# An antibody Fv against a self-protective colicin-like immunity protein

The target is a self-protective colicin-like immunity protein from Oxalobacteraceae, possibly a single domain of it.

Target sequence: MSEKLLRFVEEFLATESNAEVFADEFIKRWKKEGASGLALSDNPQLSEVLSSTFCLADMYNPDADRESYELDEHKLRVEIRKLIDGILLRSSA

Starting design: VH: EVQLVESGGGLVQPGGSLRLSCAASGFTLSSGLMHWVRQAPGKGLEWVASILAPVSLASYADSVKGRFTISADTSKNTAYLQMNSLRAEDTAVYYCARDDVLGVGGYGVMVVEYWGQGTLVTVSS VL: DIQMTQSPSSLSASVGDRVTITCRASQSGSDSEVAWYQQKPGKAPKLLIYSTSYLLSGVPSRFSGSRSGTDFTLTISSLQPEDFATYYCQQNRKSFVLTFGQGTKVELK

Predicted starting complex, target first:
């Protein structure tokens, strides 16, 4: 179960923690969980949230030379929040 | 079995519009990325646009930005490419393709494994 | 502005020849990975190799991929009649942005 990784994402949204550190660490942890097989026990909605968060984190760029398709911290937080609110509300009990 | 089926190609005048569809089966658009890639006659592959469907977040090549819009309807498992203000240089076979970040190479390995057969768009000047 | 440059743009070869195609990415780090595709006329591209050196299931073992510095290489150890096609390398600059090489056409001598 990747619930620790989901809590890591939720903590990022709830605090003013560094977005670059979050993006780098999330990508590393998510790939590690996939390689170890831990993520195989995730329900479909959790798996969708985490894989989509990977895509968003991969698009994060802290620098001013950011391309138009890349995310700054504000957009990264907005898109992750939208993702979590939209997907996990349907599966919470 | 994963399948991608493009439709909506045809002949159009410069300045015209077309909407391409990419019907997906064997997976849900709520995971991974969908891409449009085009190939002009006798030319190489050119990336056009991508979408992360759950959040409708898209990216575009500079050559189409402002004219093309990629979208997805997850309830119909279908991606779209709305093409406006078409030009002669937009003449190409348009492929939709899928990048499954949970796929063949493991988590986070970006691999465009699945392609449709393409739909031809001809912009006659 | 990332570019993928393939060489050669075309080559002529005989059945049984060893064929080498090179792709150089203008931006490559130690984590950079390349995919290789085969395309025959009138068909969609077909993935051969992902993550630089891993063959997709069902791809013949005569195909191999490697990296040396900034150069990524596709090798066909003994060319077969069905291998006459155009080959593309591909890299993701970001998850949302694909970059393709211009292609290498392998023709029968």
């Amino acid at each position: 179960m990747s619930e620790k990784l989901l809590r890591f994402v939720e903590e990022f949204l709830a605090t003013e923690s560094n977005a670059e550190v979050f993006a780098d660490e999330f990508i590393k942890r998510w790939k590690k969980e996939g390689a170890s097989g831990l993520a195989l026990s995730d329900n479909p909605q959790l798996s969708e949230v985490l894989s989509s968060t990977f895509c968003l984190a991969d698009m994060y760029n802290p620098d001013a030379d950011r391309e138009s398709y890349e995310l700054d911290e504000h957009k990264l937080r907005v898109e992750i929040r939208k993702l979590i609110d939209g997907i996990l509300l349907r599966s919470s009990a | 079995e994963v399948q991608l089926v493009e439709s909506g190609g045809g002949l159009v005048q410069p300045g015209g519009s077309l909407r391409l569809s990419c019907a997906a089966s064997g997976f849900t658009l709520s995971s991974g990325l969908m891409h449009w890639v085009r190939q002009a006659p006798g030319k190489g592959l050119e990336w056009v646009a991508s979408i992360l469907a759950p959040v409708s977040l898209a990216s575009y090549a500079d050559s189409v930005k402002g004219r093309f819009t990629i979208s997805a309807d997850t309830s119909k498992n279908t991606a779209y490419l709305q093409m406006n203000s078409l030009r002669a240089e937009d003449t190409a076979v348009y492929y939709c393709a899928r990048d499954d970040v949970l796929g063949v190479g493991g988590y986070g390995v970006m691999v465009v494994e699945y392609w449709g057969q393409g739909t031809l768009v001809t912009v006659s000047s | 502005d990332i570019q993928m440059t393939q060489s050669p743009s075309s080559l002529s070869a005989s059945v049984g020849d060893r064929v080498t195609i090179t792709c150089r990415a203008s931006q490559s780090g130690s984590d950079s990975e390349v995919a290789w595709y085969q395309q025959k006329p009138g068909k969609a591209p077909k993935l051969l190799i992902y993550s630089t050196s891993y063959l997709l299931s069902g791809v013949p073992s005569r195909f191999s991929g490697s990296r040396s510095g900034t150069d990524f290489t596709l090798t066909i150890s003994s060319l077969q009649p069905e291998d006459f096609a155009t080959y593309y390398c591909q890299q993701n600059r970001k998850s949302f942005v694909l970059t393709f090489g211009q292609g290498t056409k392998v023709e029968l001598k």

All structures and effects on binding described here are computed predictions, not laboratory measurements. Antibody residues carry H: or L: for the heavy or light chain and are numbered sequentially along each. Target residues have no prefix.

The starting design lays CDR-H3 against W30, G34, A39, S51 and F54. CDR-H1 touches E48 and C55, while CDR-H2 stretches from S52, C55 and L56 to L71, K82 and L83. CDR-L3 meets D58, M59, Y69 and E70. Each variant is built on and compared with the incumbent, the best design so far, which is initially this one.

## CDR-H2, CDR-H3 and CDR-L3

With H:P54K+H:V101L+L:K94Y, predicted affinity falls. The tyrosine at L:94 hydrogen-bonds to E70 but gives up the lysine's salt bridge there and its bond to the D58 backbone. H:L101 shifts from W30 and F54 to S51 and C55. H:K54 gains a salt bridge to E48, but its neighbour H:V55 loses K82. The new ion pair apparently does not cover these losses.

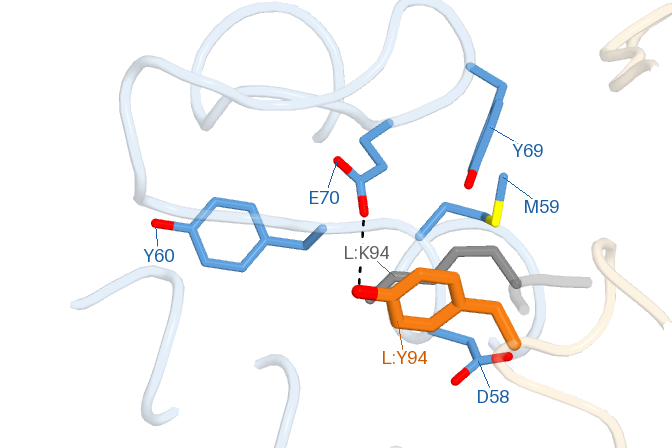
L:K94Y beside D58, M59, Y69 and E70, with the old side chain gray, the new one orange and target residues blue. Each close-up shows one of several predicted models, with close polar atoms joined by dashes; the text goes by what most predictions agree on, which may be fewer bonds.

H:P54K+H:Y107G+L:R93S also has a negative predicted effect. Glycine removes the ring that lay on W30, G34 and A39, and serine drops the arginine's hydrogen bond to Y69. H:K54 again pairs with E48 while H:V55 lets go of K82, which suggests that the rigid proline helps position CDR-H2.

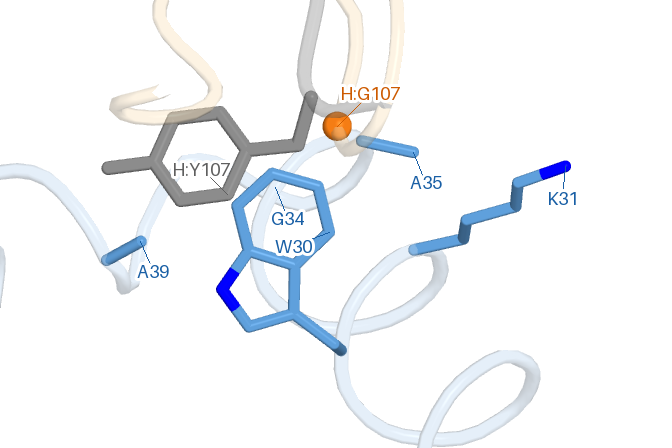
H:Y107G with W30, K31, G34, A35 and A39.

Predicted affinity is lower for H:V55Q+H:Y107W+L:V97L. Tryptophan covers the same three residues as tyrosine, so its bulk adds no partner. H:Q55 trades contact with K82, including a backbone hydrogen bond, for a bond to E79, and L:L97 only grazes Y69. The compact valines may fit these spots better.

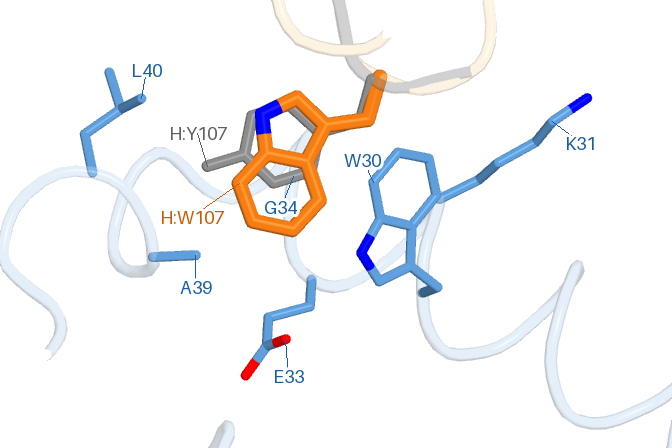
H:Y107W with W30, G34, A39 and L40.

## The surface around C55, M59 and Y69

H:L33G+L:K94R+L:V97E is expected to reduce affinity sharply. The complex cannot be modelled with confidence, so its new contacts are unknown. The changes remove the leucine on C55, replace the lysine paired with E70 and put an acid where valine met Y69. Any of them could contribute.

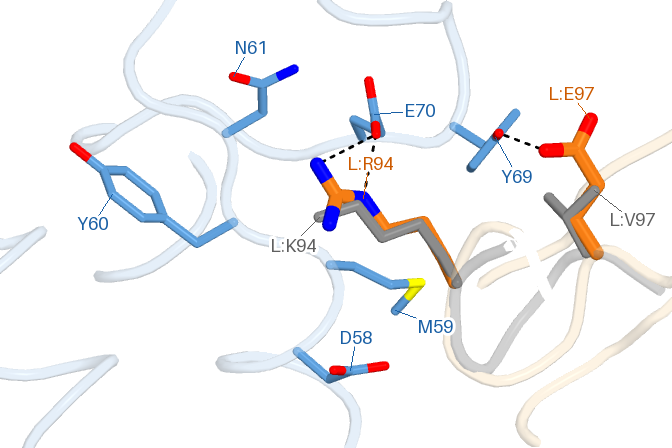
L:K94R+L:V97E with D58, M59, Y69 and E70.

H:L33Y+L:F96I leaves predicted affinity about the same, and the incumbent stays. Tyrosine still rests on C55, while isoleucine keeps M59 and adds Y69, so L:96 does not seem to need a ring. Nearby, H:S30 exchanges its hydrogen bond to E48 for a backbone bond to S52.

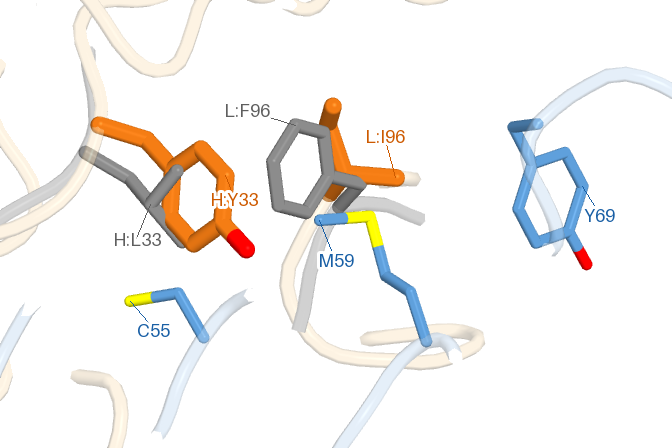
L:F96I+H:L33Y with C55, M59 and Y69.

## CDR-H3 near W30 and its neighbouring loops

The predicted effect of H:S30A+H:Y107S is neutral, and neither change is kept. Alanine touches E48 without serine's hydrogen bond, and H:S107 merely brushes K31, G34 and A35. H:M110 gains C55. The original hydroxyl bond and ring packing both look dispensable, although that new contact may compensate.

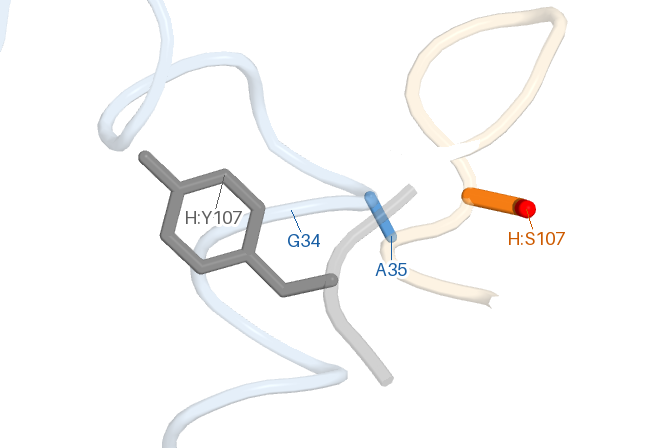
H:Y107S near G34 and A35, with the old binder overlaid on the new pose.

H:Y107L+L:R93P likewise makes little difference to predicted affinity and is not adopted. Leucine fails to take over the tyrosine's packing, and proline loses the hydrogen bond to Y69. Small gains elsewhere, including H:V101 on C55 and H:L102 on S47, may balance this.

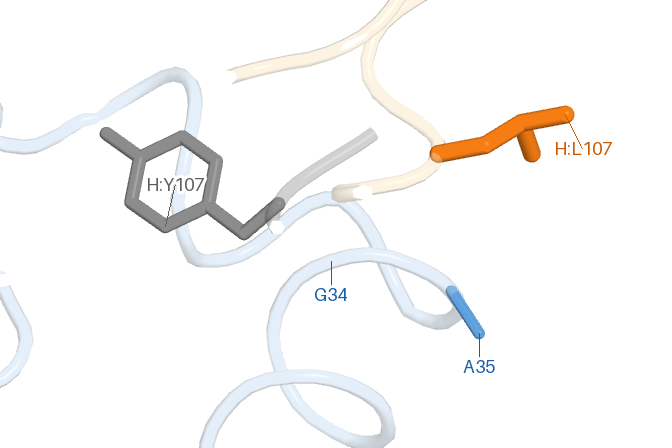
H:Y107L near G34 and A35, with the old binder overlaid on the new pose.

The modelled interaction gets weaker with H:V101L+L:K94M+L:V97W. Methionine lies against M59, Y69 and E70, but without lysine's charged amine it can neither pair with E70 nor bond to the D58 backbone. H:L101 again leaves W30, and tryptophan at L:97 reaches only Y69, as valine did. The missing polar contacts are a plausible cause, though not an isolated one.

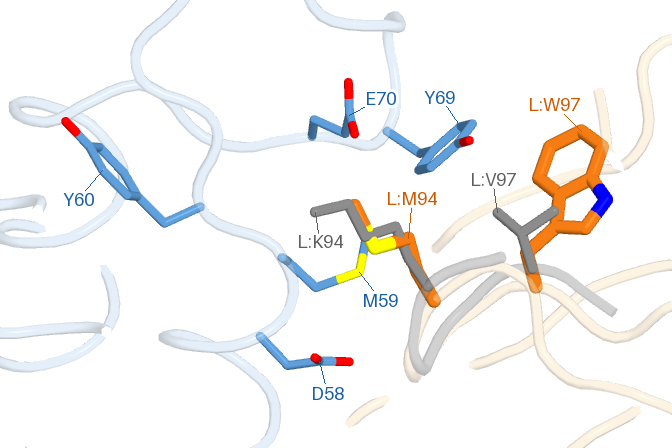
L:K94M+L:V97W with D58, M59, Y69 and E70.

Predicted affinity rises with H:G103E+H:Y107E+L:F96L, which becomes the incumbent. H:E103 reaches A35, where glycine had no stable contact, and H:E107 lies against K31 instead of W30, G34 and A39. Neither acid forms a salt bridge, but H:G108 gains a backbone-to-backbone hydrogen bond with K31. L:L96 keeps M59. A reseated CDR-H3 may explain the gain, which comes despite L:R93 losing its bond to Y69.

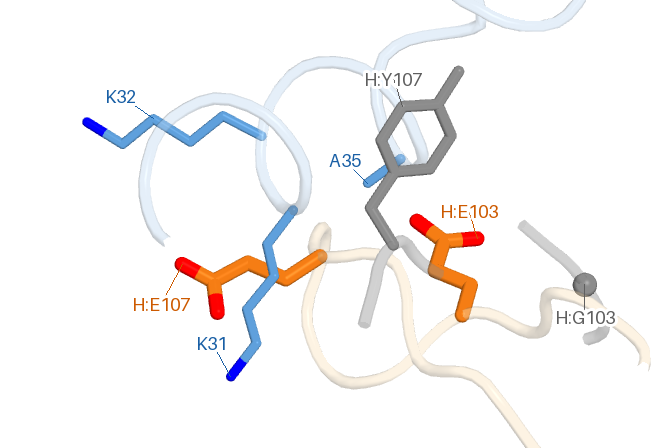
H:Y107E+H:G103E with K31, K32 and A35, the old binder overlaid on the new pose.

## The CDR-H3 tip and L:93–L:94

H:V104A+H:E107Y has a positive predicted effect, and both changes are carried forward. The restored tyrosine sits in a different place from the original, against K31 and K32, whereas glutamate reached only K31. An aromatic ring can lie well along lysine's hydrocarbon stem. H:104 has no lasting target contact either way, so any contribution from alanine is probably indirect.

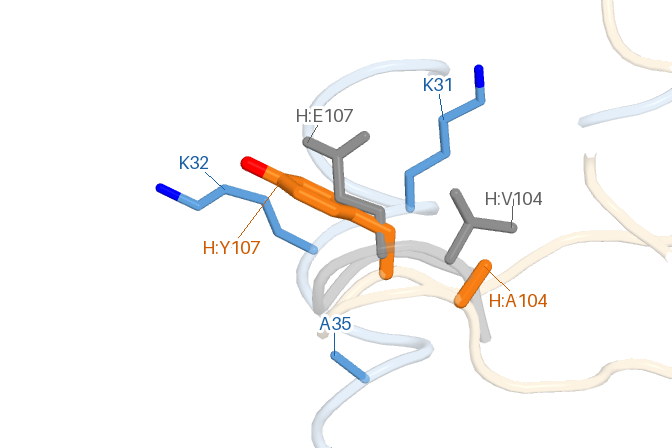
H:E107Y+H:V104A with K31, K32 and A35.

For H:Y107F+L:K94R, predicted affinity is lower. Phenylalanine leaves the two lysines and only skims G34 and A35, while H:G108 loses its bond to K31 and H:M110 loses W30. Arginine preserves the E70 salt bridge and the D58 backbone bond but no longer packs against Y69. Both changes are conservative, yet either could be disturbing the fit.

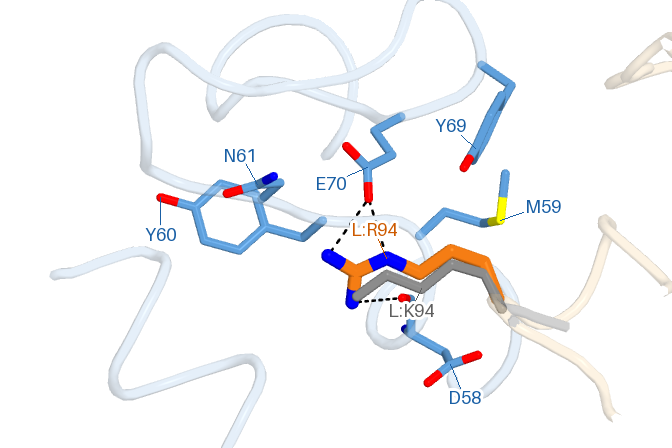
L:K94R with D58, M59, Y69 and E70.

H:G108L+L:R93E is expected to enhance affinity and takes over as the incumbent. Leucine retains the backbone bond to K31 and adds packing against W30, E33, G34, A39 and L40, covering much of the surface that H:Y107 occupied at the start. L:R93 was only grazing Y69, and glutamate makes no stable contact. Filling this largely nonpolar patch is the likelier source of the gain, though the changes are not tested separately.

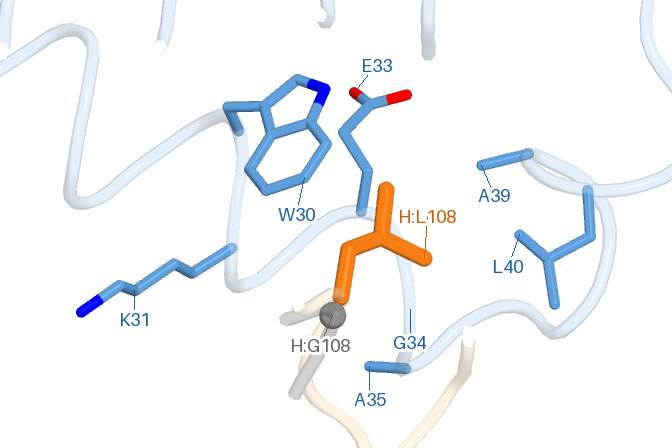
H:G108L with W30, K31, E33, G34, A39 and L40.

## The periphery and CDR-H1

With H:D100S+L:G29D+L:S32A, predicted affinity is essentially unchanged, so the incumbent stands. None of these positions holds a contact with the target before or after. H:V101 slips off L40 and H:E103 off G34, with no evident cost.

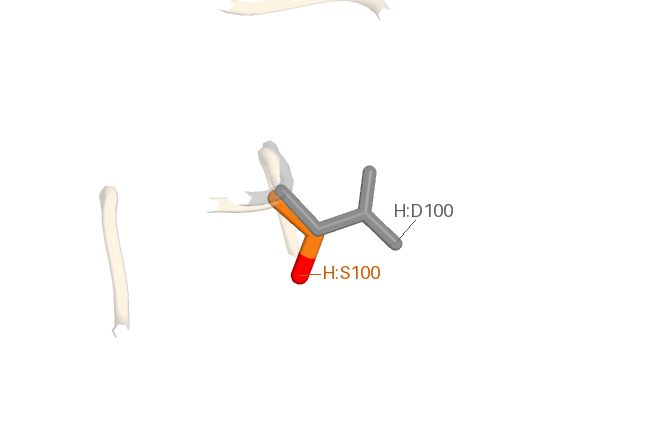
H:D100S, with no target residue close enough to be drawn.

The modelled interaction also holds level for H:M34I+H:Y107E+L:S30P, which is not retained. H:34 and L:30 make no lasting contact, and glutamate at H:107 keeps K31 but loses K32. The earlier gain on restoring tyrosine may therefore owe something to H:V104A, or the ring may matter less with H:L108 present.

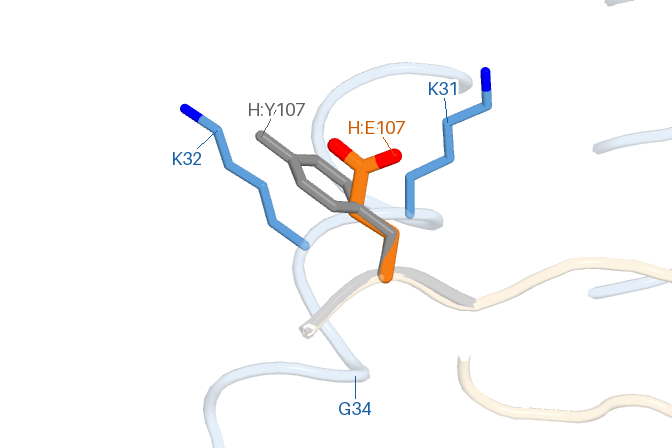
H:Y107E with K31, K32 and G34.

Predicted affinity falls with H:S31N+H:L33F. Locally, both residues gain: asparagine hydrogen-bonds to E48, and phenylalanine presses on C55, which leucine now only brushes. However, H:S30 loses its backbone bond to S51, and H:P54 comes away from E48 and I87. The larger side chains may be displacing their neighbours.

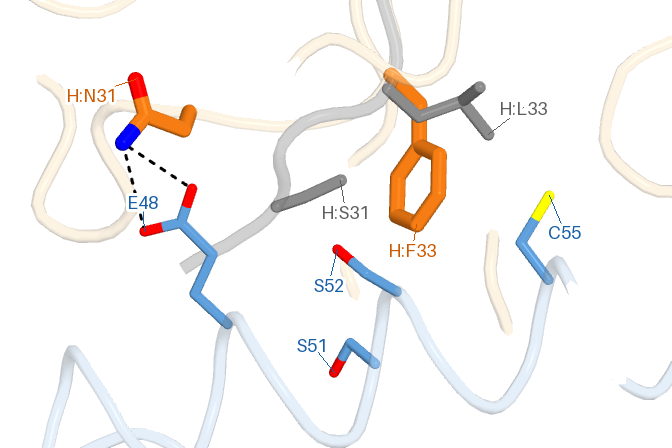
H:L33F+H:S31N with E48, S51, S52 and C55.

H:S30Y+H:L33Y+H:G106Q has a negative predicted effect. H:Y33 packs on C55 and hydrogen-bonds to its backbone, while H:Q106 keeps glycine's backbone bond to A35 and adds packing there. But H:Y30 loses the bond to S51 and hardly reaches E48, and H:P54 again leaves E48 and I87. Since H:L33Y was tolerated earlier, the cost may lie in the other changes or in their combined bulk.

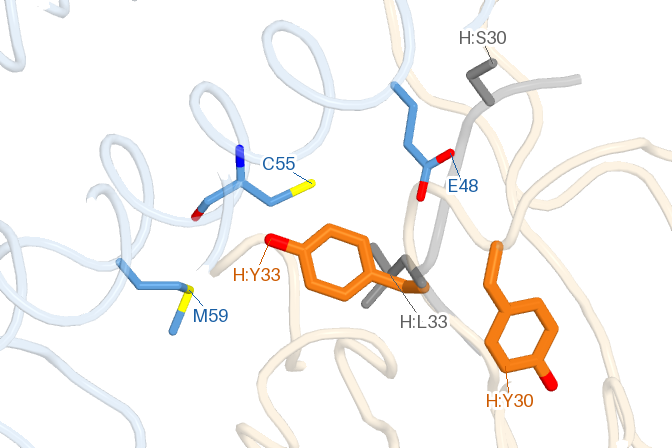
H:S30Y+H:L33Y with E48, C55 and M59, the old binder overlaid on the new pose.

## The resulting complex

The best design carries H:G103E+H:V104A+H:G108L+L:R93E+L:F96L, with H:107 back at tyrosine. Its predicted affinity is much higher than that of the start, and its interface is modelled with confidence.

Final design: VH: EVQLVESGGGLVQPGGSLRLSCAASGFTLSSGLMHWVRQAPGKGLEWVASILAPVSLASYADSVKGRFTISADTSKNTAYLQMNSLRAEDTAVYYCARDDVLEAGGYLVMVVEYWGQGTLVTVSS VL: DIQMTQSPSSLSASVGDRVTITCRASQSGSDSEVAWYQQKPGKAPKLLIYSTSYLLSGVPSRFSGSRSGTDFTLTISSLQPEDFATYYCQQNEKSLVLTFGQGTKVELK

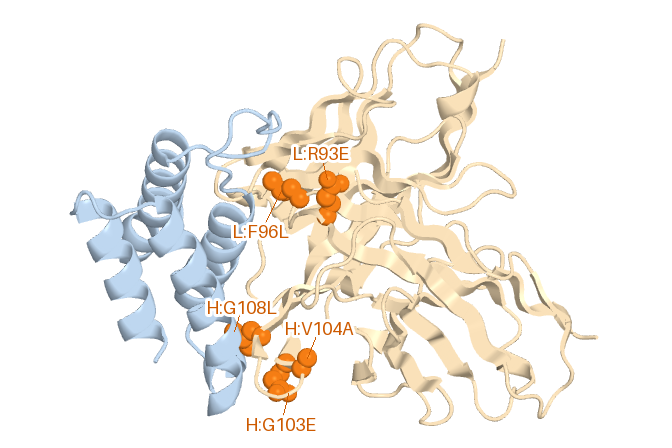
The whole final complex, with the target pale blue, the binder pale orange and side chains that differ from the start as orange spheres.

## What the target wants from a binder

The predictions favor nonpolar cover around W30: leucine at H:108 reaching A39 and L40, valine at H:101, and methionine at H:110 extending to F54 and C55. Backbone hydrogen bonds from H:G106 to A35 and H:L108 to K31 hold this loop in place. H:E103 touches G34 and H:Y107 lies on K31 and K32, although glutamate also serves at H:107.

In CDR-L3, they favor lysine at L:94, pairing with E70 and bonding to the D58 backbone, with L:S95 also bonding to D58. Every variant replacing that lysine, even with arginine, has lower predicted affinity, though always alongside other changes. Modest hydrophobic residues suit the neighbours, with L:L96 on M59 and L:V97 on Y69.

In CDR-H2, the favored arrangement keeps H:L52 on S52, C55 and L56, H:P54 and H:V55 against L83, H:L57 on L71 and H:S59 on Y69. Small serines at H:30 and H:31 appear to suit the surface by E48 and S51.

The predictions argue against stripping the side chain from H:33, enlarging H:V101 or L:V97, and adding bulk at several CDR-H1 positions together. They also discourage a new salt bridge or hydrogen bond to E48 or E79 when it comes at the expense of existing CDR-H2 packing.